# Reshaping a minibinder against a bacterial Fe-S protein

A tyrosine on a helix near the C-terminus marked the site on the target, an Fe-S protein from Gammaproteobacteria. Its ring offered a surface for packing, and its hydroxyl a hydrogen-bond partner. Every structure and binding effect described here was predicted by computation rather than measured.

Target sequence: MSLFKPVKTPCVGICSTGIGDSVCRGCKRFAHEVIDWNAYTHEQRLIIAQRLETFLAQIVQNRVKVVDEKLLLAQIKHQQIQFKPEQNPYCWVFDLLRAGASQIDDLGDYGLALQPGWTQVPLSTIRDAIDKDFYALSCAYYERYISPVFVTPDMLDTKD

Starting binder, 63 residues: QKSFSEKLLERAISLIKRYKKEFGLDDEEFEELLEKVEENYDPVAIIQIFIKLDMIIAKAASQ

Predicted starting complex, target first:
Amino acid sequence: MSLFKPVKTPCVGICSTGIGDSVCRGCKRFAHEVIDWNAYTHEQRLIIAQRLETFLAQIVQNRVKVVDEKLLLAQIKHQQIQFKPEQNPYCWVFDLLRAGASQIDDLGDYGLALQPGWTQVPLSTIRDAIDKDFYALSCAYYERYISPVFVTPDMLDTKD
Amino acid sequence: QKSFSEKLLERAISLIKRYKKEFGLDDEEFEELLEKVEENYDPVAIIQIFIKLDMIIAKAASQ
């Protein structure tokens, strides 16, 4: 029986893109991607998921090192944590921390170690810092590459 | 006048050309990225190309 309860898909009750945010605080998709999601093909959704995976993996790796991937995988399965086996193992780390950071006594039991500079930081704080950095990176990316094409204030001309 | 996809395409082309000059992108990397962008009107695919470009630039800047 799983000791951890999986979190439902992002954007259920926690998406904030409708209030002028360019990025969903929960799932970190861009606002137009949240709006258009149901119209996207499977391939389009996969491409977006791969971006989110790439960003998240980079951010997790800055704070946590996967020392033994086989042990990590075995422990995640043993605890029945929701994860996608095809994703980068650093994404599994974030799934683990979201599921129960406060319930982990020793990261070594999961094949993990904290990067230098983070060894005295509680895991729940590391989880929250990863989430914050993931949001910040997504926002910075949006501002650099996407925002310039949405300059027109179409919301003032909404046709409802 | 120009659609979201067209604006993204123009921006991608502009950034690839600028970053090739600014960060010394390899001629083959530049031509490969440019070919993918110029033939693609899917905004999801174009955004993925931005990710690849950003990763190349970040690696070059960290040297």

That tyrosine, target Tyr145, initially met binder Leu15 from helix 1 and Phe50 and Asp54 from helix 3. Helix 1 also covered target Val149 and Phe150, while helix 3 reached target Ile47 and Arg51. Each round applied one or more swaps to the working design, the best binder up to that point.

## Round 1

Alanine in place of Ser62 left predicted binding about the same. Neither residue, near the end of helix 3, kept contact with the target. Binder Arg11 gained a hydrogen bond to the backbone of target Tyr145 without evident benefit, and the swap was not kept.

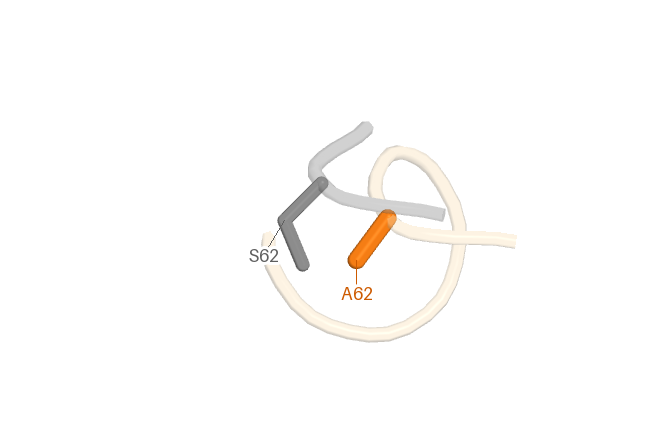
Alanine (orange) in place of Ser62 (gray), with no target residue (otherwise blue) near enough to draw. Each close-up shows one of several predicted models, with close polar atoms joined by dashes; the text follows the consensus of the predictions, so the two can differ.

## Round 2

Asparagine in place of Asp42, isoleucine in place of Val44 and lysine in place of Gln48 were predicted to diminish binding greatly. Loop residue Asp42 had hydrogen-bonded to target Gln44. On helix 3, Val44 had nestled among target Tyr40, Gln44, Ile47 and Ile48, and Gln48 had touched target Ile47. The variant could not be placed reliably. Crowding at position 44 or repulsion between the lysine and target Arg51 was plausible, but neither was isolated.

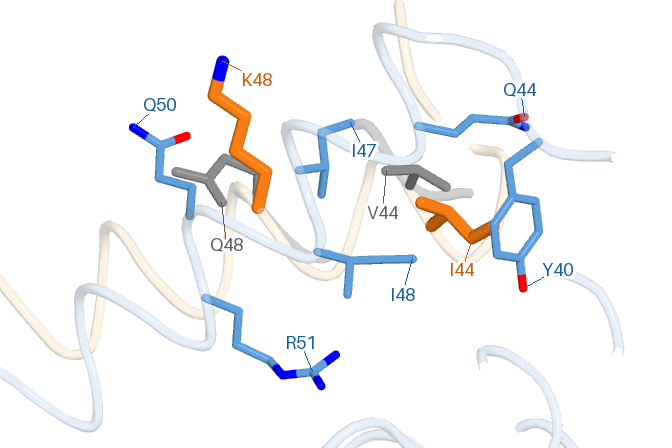
Isoleucine in place of Val44 and lysine in place of Gln48, near target Tyr40, Ile47 and Arg51.

## Round 3

Leucine in place of Tyr19 gave a far poorer predicted binder. This helix 1 tyrosine had packed against target Arg144 and hydrogen-bonded to it; with leucine, no dependable binding arrangement emerged. The missing ring and hydroxyl may have supported that contact or the binder's own fold.

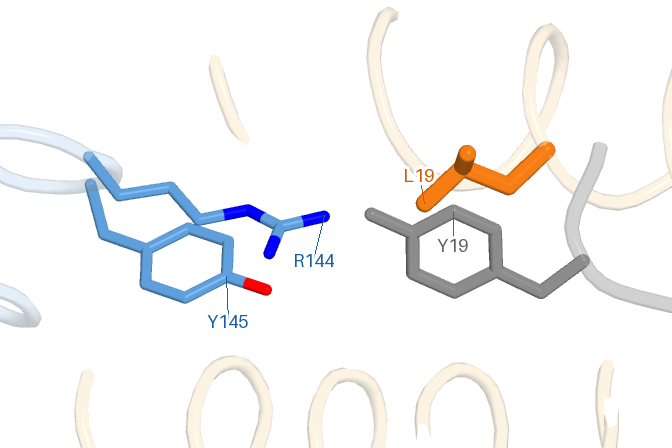
Leucine in place of Tyr19, beside target Arg144 and Tyr145.

## Round 4

With serine in place of Glu28, tyrosine in place of Gln48 and valine in place of Ile51, the predicted effect was neutral. Position 28, on helix 2, stayed clear of the target. Tyr48 retained the contact with target Ile47 and added Gln50 and Arg51. Val51 kept target Arg51 and Tyr141, added Phe55 and hydrogen-bonded to Tyr141 through its backbone. Binder Asp54 also formed a salt bridge with target Arg144. The broader interface brought no net advantage, so the working design stood.

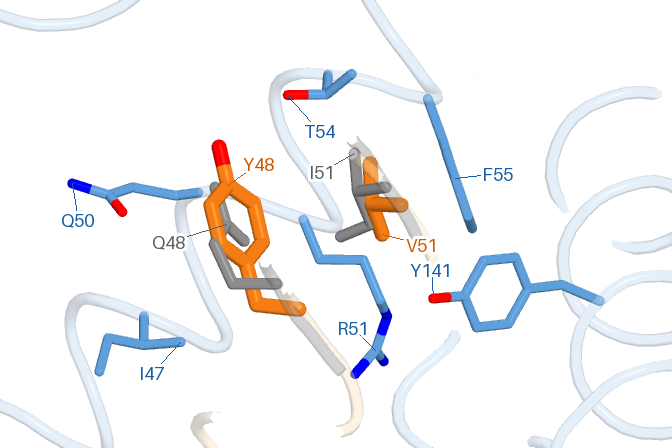
Tyrosine in place of Gln48 and valine in place of Ile51, near target Arg51, Phe55 and Tyr141.

## Round 5

A variant with lysine in place of Glu22, phenylalanine in place of Leu53 and arginine in place of Lys59 severely underperformed in silico. Its position on the target became uncertain. None of the original residues, on helices 1 and 3, had held a steady target contact, so the contacts did not explain the loss.

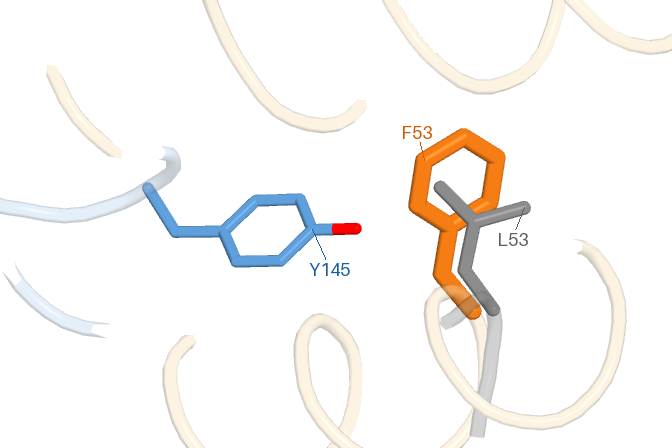
Phenylalanine in place of Leu53, beside target Tyr145.

## Round 6

Lysine in place of Phe4, proline in place of Tyr19 and leucine in place of Ile51 had a strongly negative predicted effect. No trustworthy complex was obtained. Phe4, early in helix 1, had lain against target His32, Val149 and Phe150, a largely nonpolar patch ill suited to a charge. Proline could have disrupted the helix near target Arg144, and leucine altered the shape facing target Arg51 and Tyr141. Any of these could have contributed.

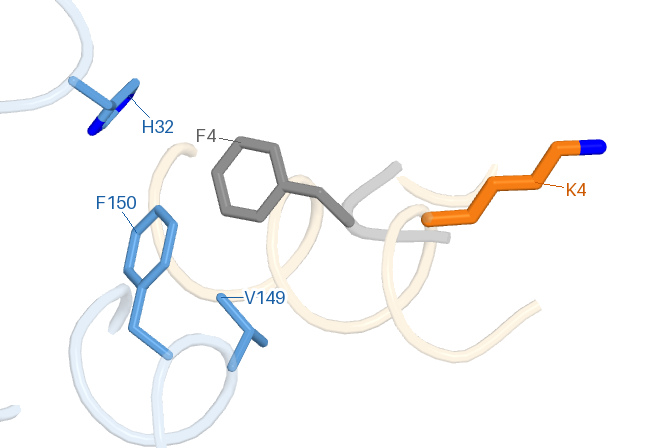
Lysine in place of Phe4, near target His32, Val149 and Phe150.

## Round 7

Lysine in place of Leu9, tyrosine in place of Gln48 and methionine in place of Ile51 were predicted to boost binding. Tyr48 again extended beyond target Ile47 to Gln50 and Arg51. The long, flexible Met51 kept target Arg51 and Tyr141 while reaching Thr54 and Phe55. Position 9, on helix 1, remained outside the interface, and binder Arg11 gained a hydrogen bond to the backbone of target Tyr145. Wider packing may have helped, although similar gains had not sufficed in round 4. All three swaps entered the working design.

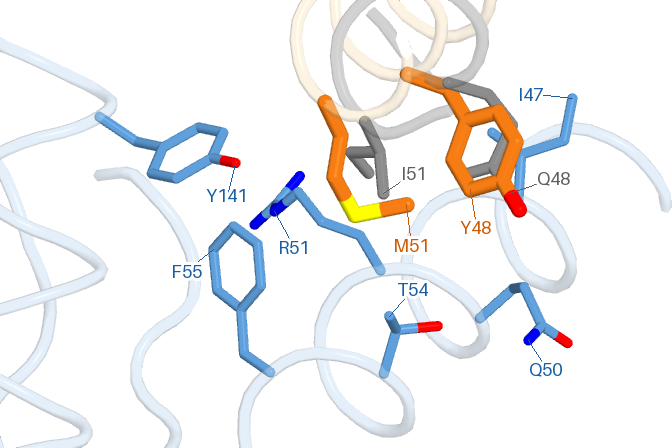
Tyrosine in place of Gln48 and methionine in place of Ile51, near target Gln50, Arg51, Thr54 and Phe55.

## Round 8

Threonine in place of Asn40, valine in place of Met51 and phenylalanine in place of Leu53 produced a better predicted binder. Loop position 40 made no lasting target contact in either form. The shorter Val51 held target Arg51 and Phe55 but gave up Thr54 and Tyr141. Phe53 reached target Tyr145, which leucine had not. This aromatic contact possibly helped, but the same swap had been part of the loss in round 5, so context appeared to matter. All three were carried forward.

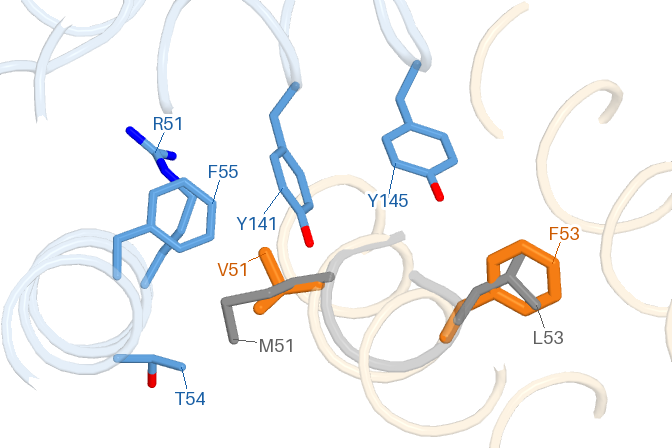
Valine in place of Met51 and phenylalanine in place of Leu53, near target Arg51, Phe55 and Tyr145.

## Round 9

Phenylalanine in place of Leu8, alanine in place of Val44 and tyrosine in place of binder Ile47 were predicted to diminish binding sharply. Leu8 had rested on target Ile146 and Val149, Val44 in the patch around target Ile48, and binder Ile47 on target Phe30 and Ile146. The variant found no convincing placement. Larger rings may have crowded these snug sites, while alanine may have left a gap.

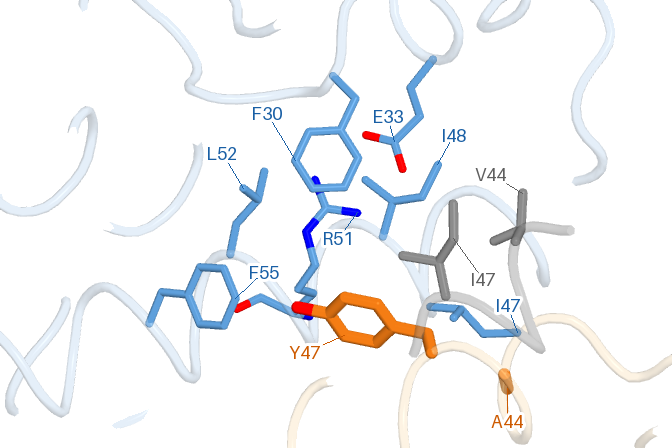
Alanine in place of Val44 and tyrosine in place of binder Ile47, near target Phe30, Glu33 and Ile48.

## Round 10

For glutamine in place of Phe50, the predicted effect was strongly negative. Glutamine still touched target Tyr145, but binder Phe53 lost that residue and binder Arg11 lost target Val149. New contacts from binder Val51 to target Tyr141 and binder Met55 to target Thr54 did not compensate. This lone swap suggested that a polar amide was a poor substitute for a nonpolar ring against the tyrosine.

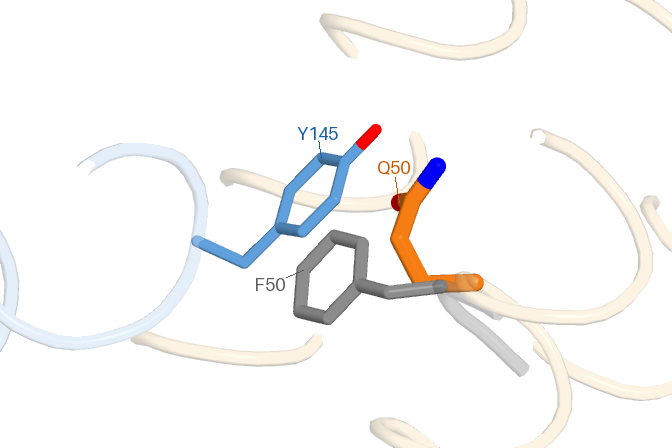
Glutamine in place of Phe50, beside target Tyr145.

## Round 11

Glutamine in place of Leu8 yielded a much poorer predicted binder. Whereas leucine had packed against target Ile146 and Val149, glutamine only grazed Tyr145, Ile146 and Pro148. The binder shifted, and its Phe4 left target His32, Ile146 and Phe150 for Tyr145. Binder Val51 and Met55 gained the same contacts as in round 10. The hydrophobic leucine apparently helped hold helix 1 in position.

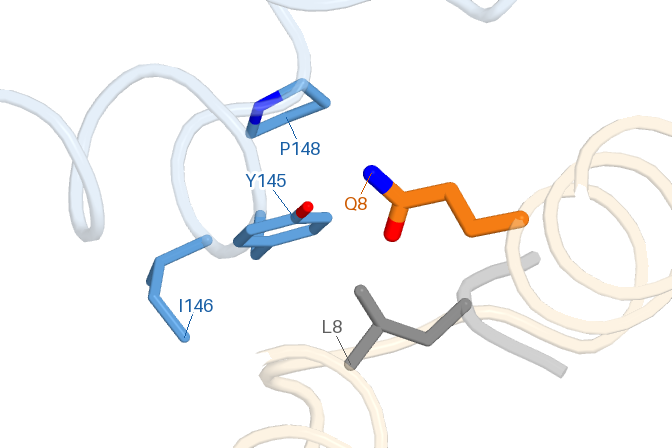
Glutamine in place of Leu8, near target Tyr145, Ile146 and Pro148.

## Round 12

With methionine in place of Phe4, methionine in place of Leu15 and arginine in place of Tyr48, the binder underperformed in silico by a wide margin. Met4 kept target His32 and Phe150 but lost Ile146 and Val149. Arg48 kept target Ile47 but lost Gln50 and the like-charged Arg51. Met15 added target Arg144 to its Tyr145 contact, and binder Lys7 hydrogen-bonded to the backbone of target Val149. The loss of broad aromatic surfaces probably outweighed these gains.

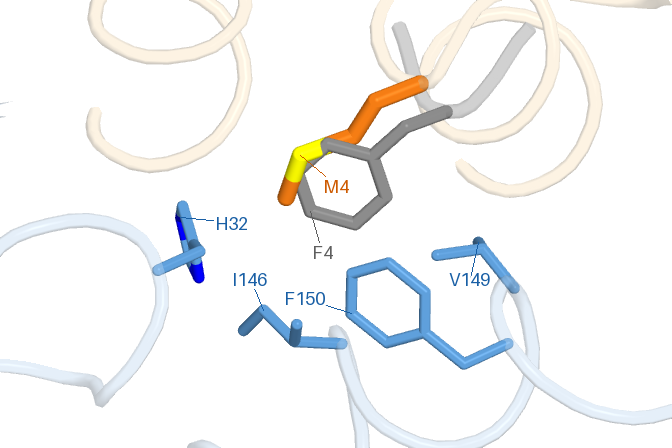
Methionine in place of Phe4, near target His32, Ile146, Val149 and Phe150.

## Round 13

Phenylalanine in place of Asp26 gave a variant that outperformed the working design in silico and replaced it. Neither residue at this loop position engaged the target. Elsewhere, binder Phe50 and Val51 gained packing against target Tyr141, which exchanged a hydrogen bond with binder Asp54 for one with the Val51 backbone. An indirect adjustment of helix 3 was possible, though the contacts did not reveal how it arose.

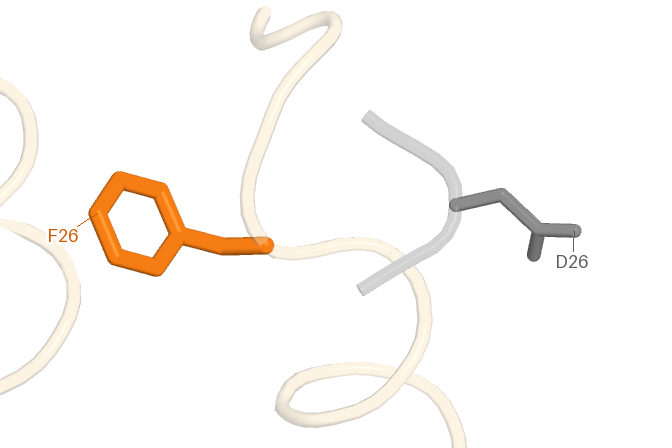
Phenylalanine in place of Asp26, with no target residue close enough to draw.

## Round 14

Serine in place of Pro43 made essentially no difference to predicted binding. This position at the start of helix 3 had no consistent target partner before or after. A hydrogen bond from binder Tyr19 to target Arg144 reappeared, but the working design kept its proline.

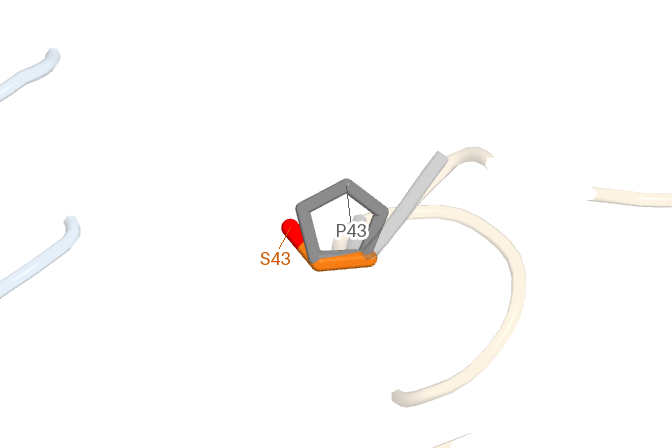
Serine in place of Pro43, with no target residue in drawing range.

## Round 15

Alanine in place of Asp27, leucine in place of Lys52 and arginine in place of Lys59 had a neutral predicted effect and were not adopted. These positions, on helices 2 and 3, stayed out of the interface, which probably explained their tolerance.

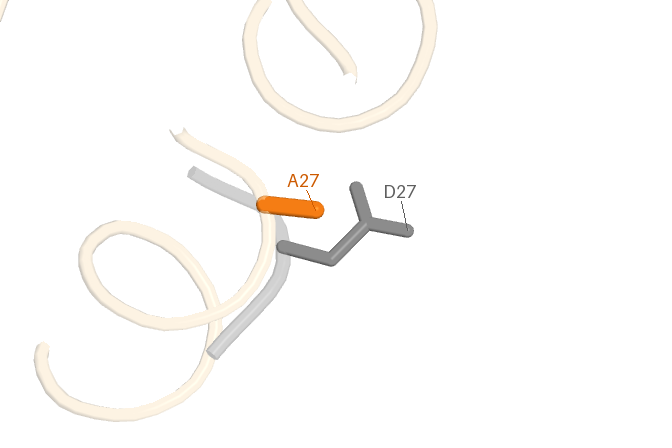
Alanine in place of Asp27, with no target residue near enough to show.

## Round 16

Arginine in place of Lys21, alanine in place of Asp27 and phenylalanine in place of Val51 were predicted to diminish binding. Only position 51 touched the target. Phe51 retained target Phe55 and Tyr141 but traded Arg51 for Thr54. Binder Tyr48 also lost target Arg51, and binder Phe50 lost target Tyr141, although binder Tyr19 regained its bond to target Arg144. The bulky ring may have displaced its neighbours.

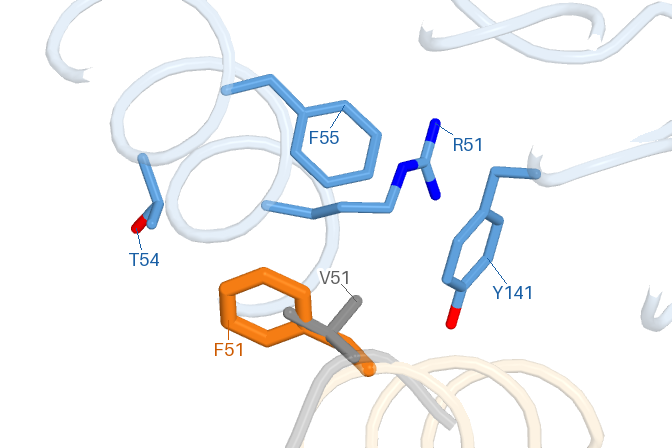
Phenylalanine in place of Val51, near target Arg51, Thr54, Phe55 and Tyr141.

## Round 17

Tyrosine in place of Phe4, threonine in place of Val44 and phenylalanine in place of Tyr48 made a poorer predicted binder. Both rings preserved their packing, and Tyr4 added a hydrogen bond to target His32, but Thr44 lost target Ile47. Binder Leu8 lost target Ile146, and binder Arg11 its bond to target Tyr145, while binder Arg18 gained one to the backbone of target Asp160. A hydroxyl in the mostly nonpolar patch around position 44 was one possible cause.

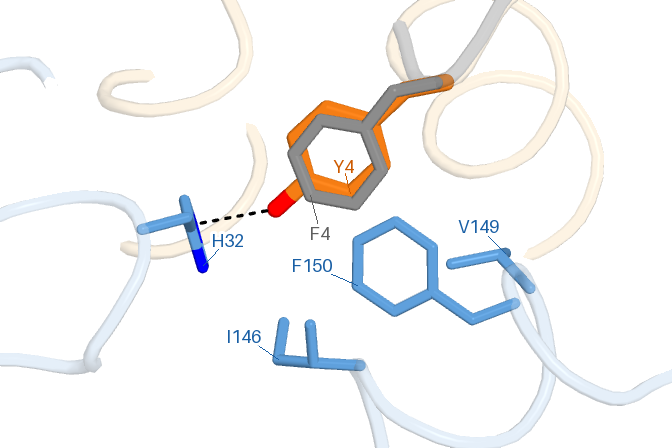
Tyrosine in place of Phe4, near target His32, Ile146, Val149 and Phe150.

## The final design and the target's preferences

The design from round 13 was the best overall and a far better predicted binder than the start. It differed by Lys9, Phe26, Thr40, Tyr48, Val51 and Phe53.

Final binder: QKSFSEKLKERAISLIKRYKKEFGLFDEEFEELLEKVEETYDPVAIIYIFVKFDMIIAKAASQ

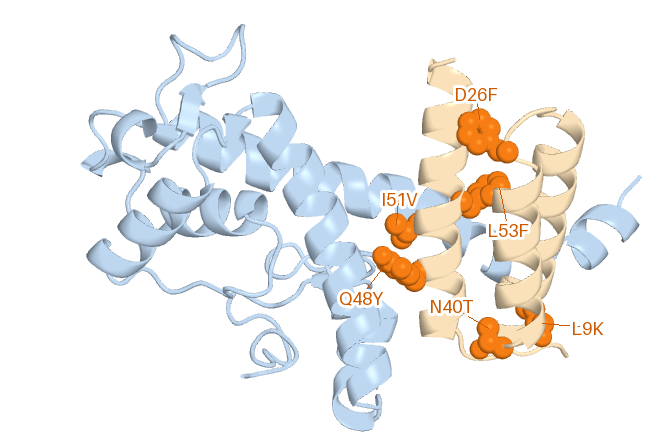
The final complex, with the target pale blue, the binder pale orange and side chains changed from the start as orange spheres.

The predictions favored nonpolar packing around target Tyr145, supplied by binder Leu15, Phe50 and Phe53, with a hydrogen bond from Asp54. On helix 1, they favored an aromatic Phe4 and an aliphatic Leu8 against the patch around target Ile146, with binder Arg11 bonding to the target backbone. On helix 3, the preferred pattern was a compact, nonpolar Val44, an aliphatic Ile47, an aromatic Tyr48 and valine or methionine at position 51. Phe26 was favored despite lying outside the interface.

Single swaps argued most clearly against glutamine at binder positions 8 and 50, and against leucine in place of Tyr19, even though that tyrosine had no steady contact in the final complex. Combined swaps warned more tentatively against positive charges at positions 4 and 48, rings at 47 and 51, and changes in size or polarity at 44.